Minibinder mutations against a bacterial tautomerase family protein

The target was a bacterial protein of the tautomerase family, possibly a single domain of it. The site comprised two helical stretches, their neighboring loops and the C-terminal tail.

Target sequence: MPDILVEVRGSWLEGKQSEFLDAVHRGVVEALATPADEPLARLIEHAAANYAIPHAAGDRFTRIEIVLFQGRSLEAKRDLYQAIVRNLEVFGVPPGDIKVVLIEIPSENVGFRGGKAACDVDLGYSLKV

Starting minibinder: GEEEEYQFYLDLLRDLRKRDPGLFERTYRRVRAAAEEKKKDPDFRKKFRELYLFYETGEEAAQ

Backbone model:
């Protein structure tokens, strides 16, 4: 359900791309208790010349954009940011080089399952945590 | 399938409880509070039952 986009500059992940995406997804599940559907997560490794990053950021700067349904608590969002920071530590990403942007949308703005609006579908386990 | 999804959640929660018990407890409290409004829904109870039991007891469901 949450759609995850991870953007990094260059190609420093060197074969660990899948593990990196898994680490981000685990943070989402840990903090938001989302269903364990297969993750919808993608990674863009921008050519260095095509990605201007914050002046003070290092080579492993990581931007994470997550599209999700509205209604999550601020407490859960704070936990999400911290969980991601912790889960990316093993990849050598400094906490200050991680930027998470949440894009909250109403369920009427998602179409899936053969063209149904998500607001018209019983999502079952979907909770506002 | 559903069984694989369930096992993924259990493995993740078991690991989280060891690595970050504070986050585990906070997420559990939020899940439980949200579930109070939905626990009358039969579809919710079926899908949530196994995770709810683990959150309550730390025990896995019978195989």
């Amino acid at each position: 359900m949450p759609d995850i986009l991870v953007e990094v500059r260059g190609s420093w992940l060197e074969g660990k791309q899948s593990e990196f995406l898994d680490a981000v997804h685990r943070g989402v599940v840990e903090a938001l208790a989302t269903p364990a559907d297969e993750p919808l997560a993608r990674l863009i490794e921008h050519a260095a010349a095509n990605y201007a990053i914050p002046h003070a950021a290092g080579d492993r700067f990581t931007r994470i954009e997550i599209v999700l349904f509205q209604g999550r608590s601020l407490e859960a969002k704070r936990d999400l940011y911290q969980a991601i920071v912790r889960n990316l530590e093993v990849f050598g990403v400094p906490p200050g080089d991680i930027k998470v942007v949440l894009i909250e949308i109403p369920s009427e703005n998602v179409g899936f399952r053969g063209g149904k609006a998500a607001c018209d579908v019983d999502l079952g386990y979907s909770l506002k945590v | 399938g559903e069984e694989e999804e369930y096992q993924f959640y259990l493995d993740l929660l078991r690991d989280l409880r060891k690595r970050d018990p504070g986050l585990f407890e906070r997420t559990y409290r939020r899940v439980r509070a949200a579930a109070e409004e939905k626990k009358k829904d039969p579809d919710f109870r079926k899908k949530f039952r196994e995770l709810y039991l683990f959150y309550e007891t730390g025990e896995e469901a019978a195989q």

All structures and binding effects described here were computed rather than measured.

At the start, binder helix 1 laid F8, Y9, L12 and L16 along target R26 to A36. On binder helix 2, R26 formed a salt bridge with target D79, and R30 with target E75 and D79. Binder helix 3 and the loop before it met the target's tail. Mutations always refer to the binder, and each mutant was built on and compared with the baseline, the best design up to that point.

Grafting E5L/L23R onto the starting design loosened its predicted grip. E5L removed an acid near target D37, while L23R put a long cation where leucine had rested against target D79. Both looked reasonable by charge, but no reliable pose emerged to explain the result. The baseline stayed.

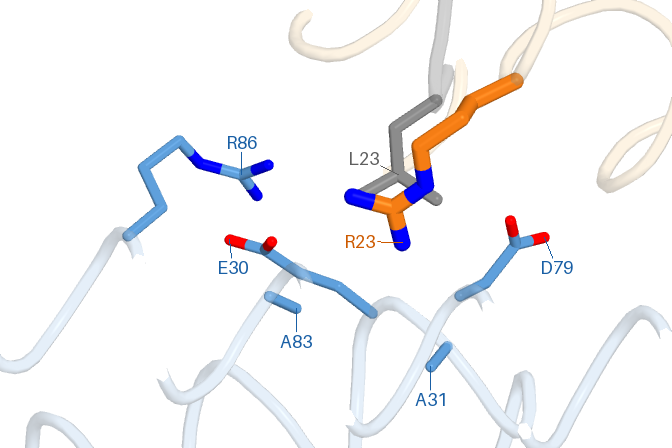
L23R near target E30, A31, D79, A83 and R86, with the old side chain gray, the new one orange and target residues blue. In every panel, a dashed line is a polar contact in that particular model; the description keeps to bonds found in a majority of the models.

Following L13Y/D20N, the complex showed improved predicted binding. On helix 1, L13 had lacked a lasting contact, whereas Y13 hydrogen-bonded to the backbone of target V29. In the adjoining loop, N20 gave up a salt bridge and only grazed target R86. The new hydrogen bond may have outweighed that loss. Both mutations were kept.

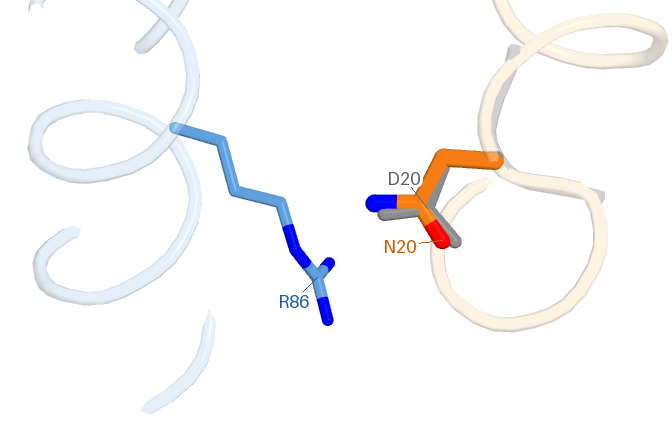
D20N beside target R86.

E5H/L16H/R30L was evaluated, and the prediction was strongly unfavorable. L16 had leaned on target E30, and R30 had supplemented its salt bridges with a hydrogen bond to the backbone of target A31. Leucine's side chain can make neither bond, which may be why the mutant had no dependable pose. It was dropped.

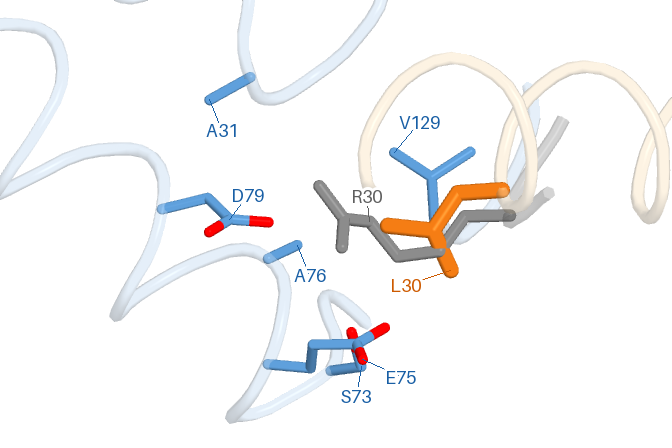
R30L laid onto the earlier pose, with target A31, S73, E75, A76, D79 and V129.

Adding K47N/E50F tightened the modelled grip. Neither old residue had engaged the target consistently. Loop residue N47 now brushed target G124, and F50 on helix 3 settled against target P35, A36 and D37. Burying the ring plausibly made up for contacts lost elsewhere, including those of binder A34 and F44 with target L127. This became the baseline.

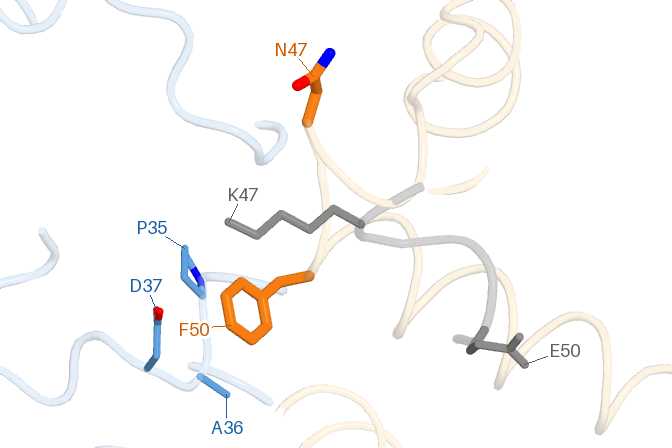
E50F and K47N with target P35, A36 and D37, the old binder laid onto the new pose.

After K39E, computed binding improved. This helix 2 position had no stable target contact before or after, so the effect was presumably indirect. Binder R49 gained a backbone-to-backbone hydrogen bond with target G124, while F50 left target D37. The mutation was carried forward.

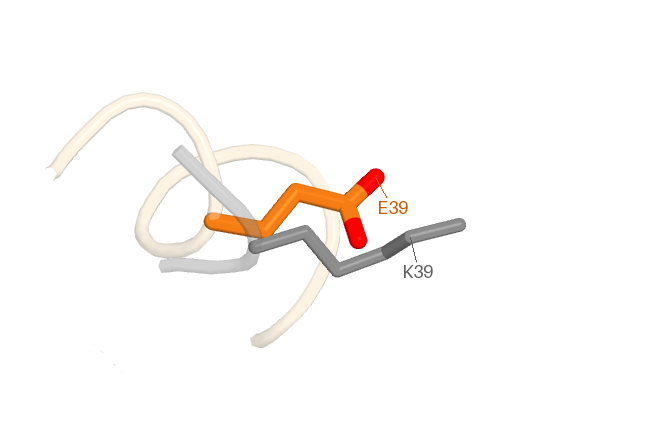
K39E, the old binder laid onto the new pose, with no target residue close enough to draw.

For R26V, the predicted effect was strongly unfavorable. Binder R26 had lain against target D79 and paired with its charge. Valine is short, neutral and less suited to a helix, and the mutant could not be placed reliably. This single change suggested that the salt bridge was an anchor, and arginine stayed.

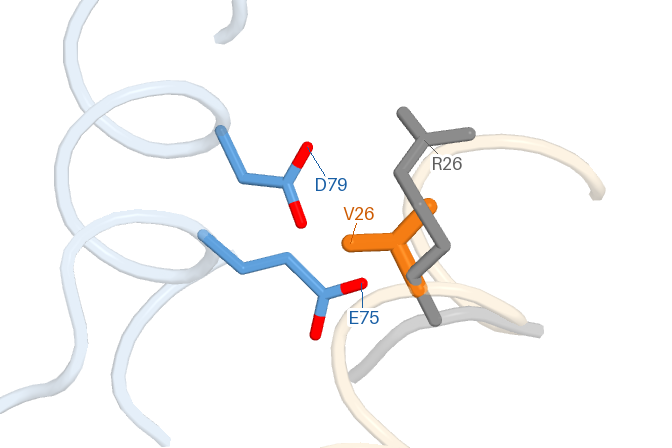
R26V laid onto the earlier pose, with target E75 and D79.

Grafting on R29E/L51D greatly loosened the predicted grip. The charge reversal on helix 2 removed a salt bridge with target E75. On helix 3, D51 contacted target Y125 and S126 and traded a hydrogen bond to the G124 backbone for one to the S126 backbone. Extra negative charge probably suited the target's acidic helix poorly. Neither mutation was kept.

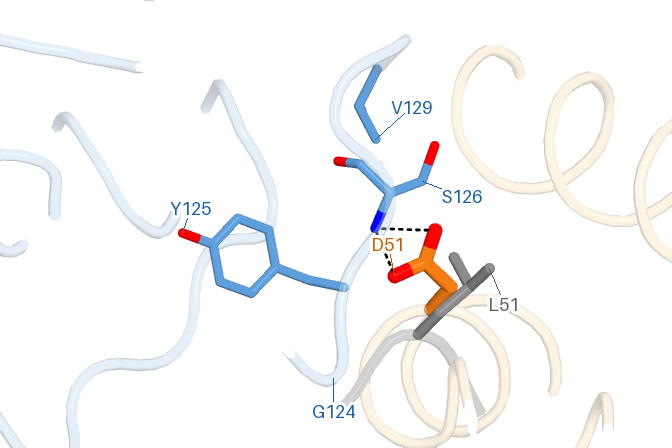
L51D with target G124, Y125, S126 and V129.

Following L12F/V31Y/A34S, modelled binding was severely impaired. F12 reached beyond target V29 to R26 and E30. On helix 2, Y31 and S34 replaced glancing contacts with hydrogen bonds to the target's tail. However, the pose shifted, and binder R49 and F50 lost their backbone bonds to target G124, perhaps because the bulky tyrosine crowded the tail. The baseline stood.

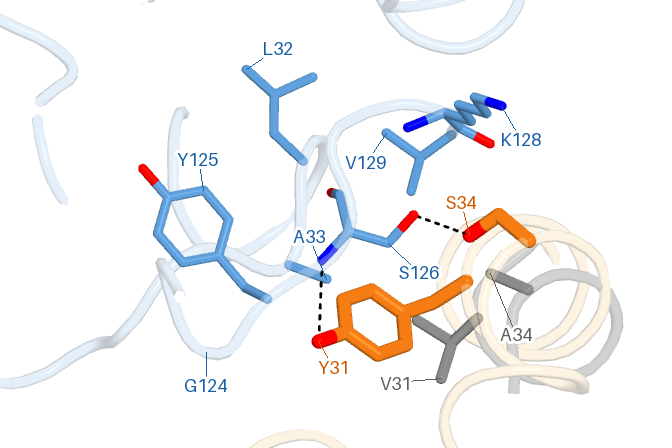
V31Y and A34S with target L32, A33, G124, Y125, S126, K128 and V129.

F54I was assessed, and the computed verdict was strongly unfavorable. F54 on helix 3 had covered target V29, A33 and T34, whereas isoleucine held no contact. The binder shifted, again losing the R49 and F50 bonds to target G124. The ring's reach and shape apparently mattered beyond hydrophobicity alone, and F54 stayed.

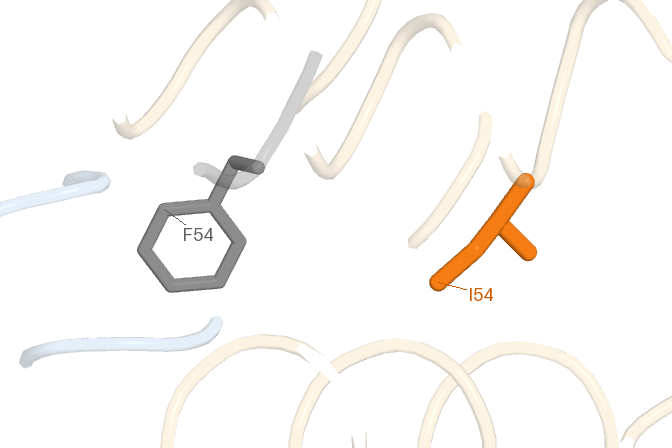
F54I, the old binder laid onto the new pose, with no target residue near enough to draw.

Adding G22E/E56K/G58M strengthened the predicted grip. None of these positions engaged the target before or after, but binder F50 gained contact with target Y125, and F54 with target P35. Replacing flexible glycines in helices 2 and 3 may have steadied the fold. All three mutations entered the baseline.

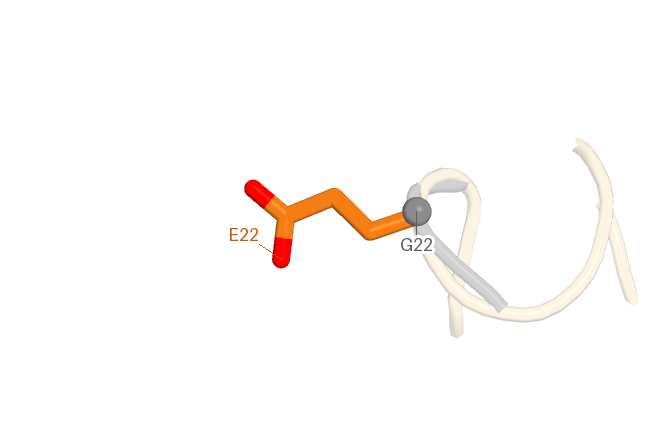
G22E, with no target residue within drawing range.

With R19V/L23F/L51F, expected binding fell sharply. R19 on helix 1 had formed a salt bridge with target E30, L23 had nestled against target E30, A31 and D79, and L51 had met the tail. Lost charge pairing or crowding by the rings could have been responsible, but no trustworthy pose remained to inspect. The mutant was discarded.

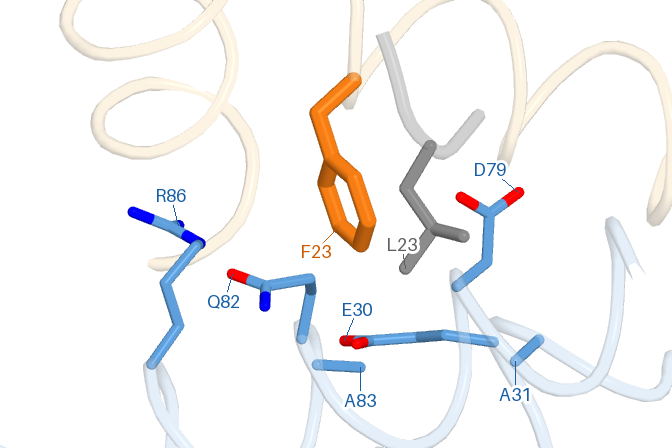
L23F with target E30, A31, D79, Q82, A83 and R86.

L12F/F44Y was evaluated, and the prediction was strongly unfavorable. L12 had touched target V29, while loop residue F44 no longer had a regular partner. The mutant gave no reliable pose, and these contacts did not explain so large a loss. The baseline was retained.

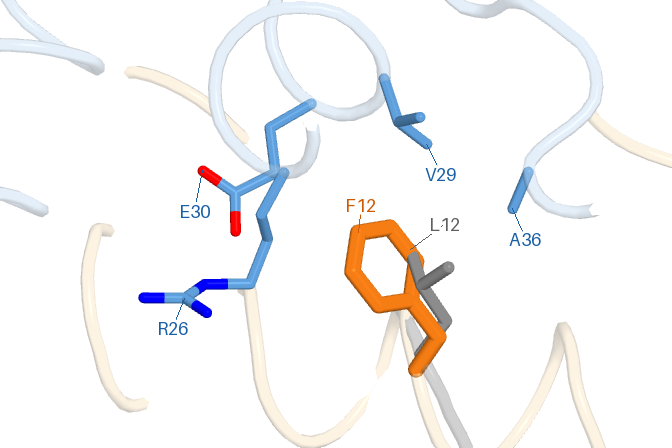
L12F laid onto the earlier pose, with target R26, V29, E30 and A36.

Grafting on R19F/L23P/F50Y greatly weakened the modelled grip. Y50 kept the old ring's contacts and added a hydrogen bond to target D37, but F19 lost the salt bridge with target E30, and P23 only skimmed target D79 and R86. Proline may also have distorted helix 2, where T27 lost its bond to the target E30 backbone. Nothing was kept.

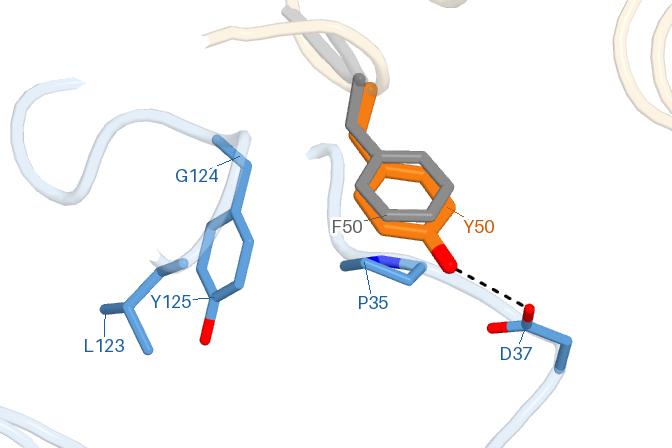
F50Y with target P35, D37, L123, G124 and Y125.

Following L12F/F48Y/E59K, the complex showed improved predicted binding. F12 spread across target R26, V29 and E30, where leucine had reached only V29. Loop residue Y48 remained marginal near target G124, and position 59 on helix 3 stayed out of contact. The broader packing may have helped, although L12F had also appeared in two much poorer mutants and was never tested alone. This became the baseline.

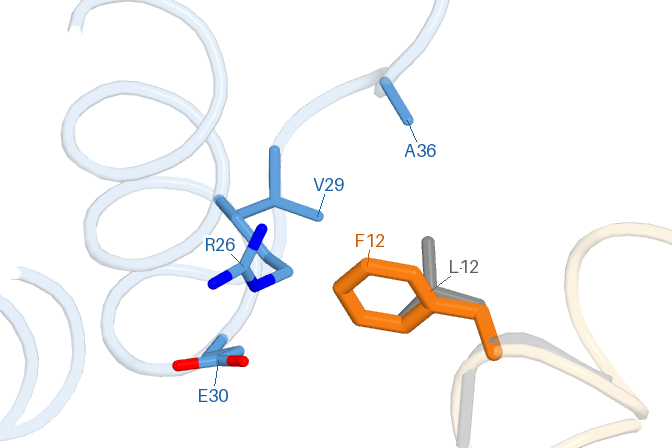
L12F with target R26, V29, E30 and A36.

For Q7R/D43E/F44Y, the predicted effect was about neutral. Position 7 on helix 1 and loop positions 43 and 44 made no persistent target contact in either form, consistent with that result. The baseline did not change.

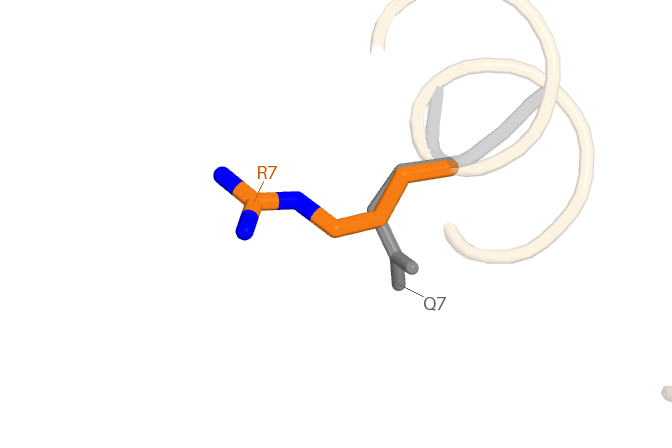
Q7R, with no target residue close enough to draw.

Adding Y9Q/R19K/R30L greatly loosened the computed grip. The binder adopted a different pose, with Q9 bonding to the backbone of target K128 instead of A36. K19 did not keep the salt bridge with target E30, and L30 lay on target A36 rather than E75 and D79. Losing these polar anchors probably let the binder relocate, and the mutant was dropped.

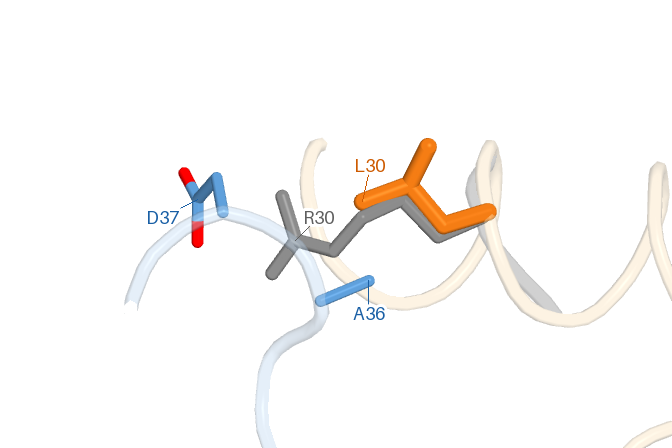
R30L with target A36 and D37, the old binder laid onto the new pose.

After F8R/Y13D/F50N, predicted binding was severely impaired. F8 had rested on target A36, Y13 by then only grazed target A33, and F50 had spanned target P35, G124 and Y125. Swapping the rings for charged or polar groups likely removed needed packing, and no credible pose was found. The baseline stood.

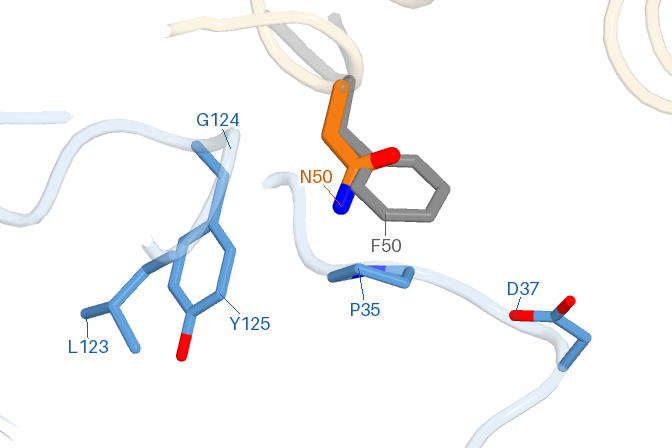
F50N laid onto the earlier pose, with target P35, D37, L123, G124 and Y125.

F12L/N20F/F54R was evaluated, and the prediction was strongly unfavorable. It shrank the side chain over target V29, replaced the amide against target R86 with a ring, and put a charge where F54 had covered target A33, T34 and P35. No dependable pose resulted. The earlier F54I result made F54R a plausible contributor, and the mutant was set aside.

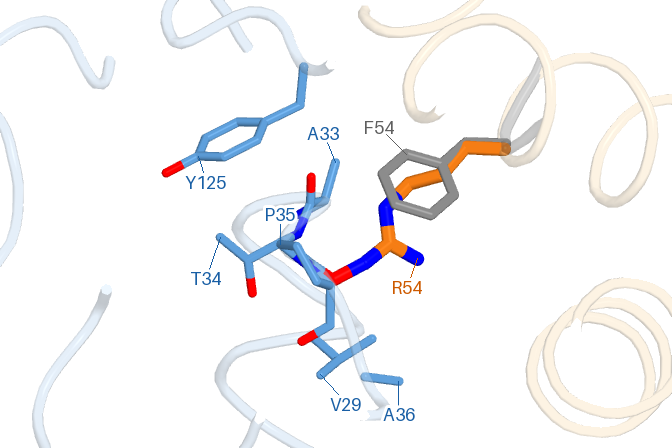
F54R with target V29, A33, T34, P35, A36 and Y125.

The best design overall carried L12F/L13Y/D20N/G22E/K39E/K47N/F48Y/E50F/E56K/G58M/E59K. It was predicted to bind far better than the starting design, with a confidently modelled interface.

Final sequence: GEEEEYQFYLDFYRDLRKRNPELFERTYRRVRAAAEEKEKDPDFRKNYRFLYLFYKTMKEAAQ

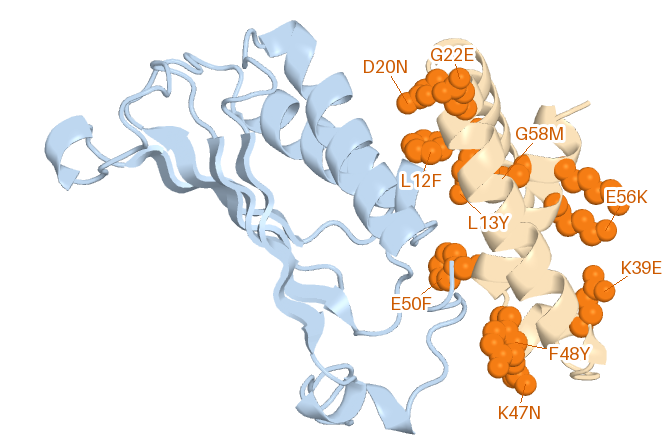
The final complex, with the target pale blue, the binder pale orange and side chains that differ from the start as orange spheres.

Against this target, the predictions favored arginines at binder positions 26, 29 and 30, facing target E75 and D79, and at 19, pairing with target E30. They also favored aromatic rings along target V29 to A36, supplied by binder F8, Y9, F12, F50 and F54, with leucine at 23 and backbone hydrogen bonds from 50 and 51 to target G124. Single mutations supported binder R26 and F54 directly, as well as E39 outside the interface, while the other preferences were inferred from combined changes.

The predictions argued against neutralizing or reversing those arginines, removing the interface rings, or placing bulky residues at binder positions 23 and 31 or proline at 23. Extra hydrogen bonds did not rescue mutants that lost salt bridges or shifted the pose.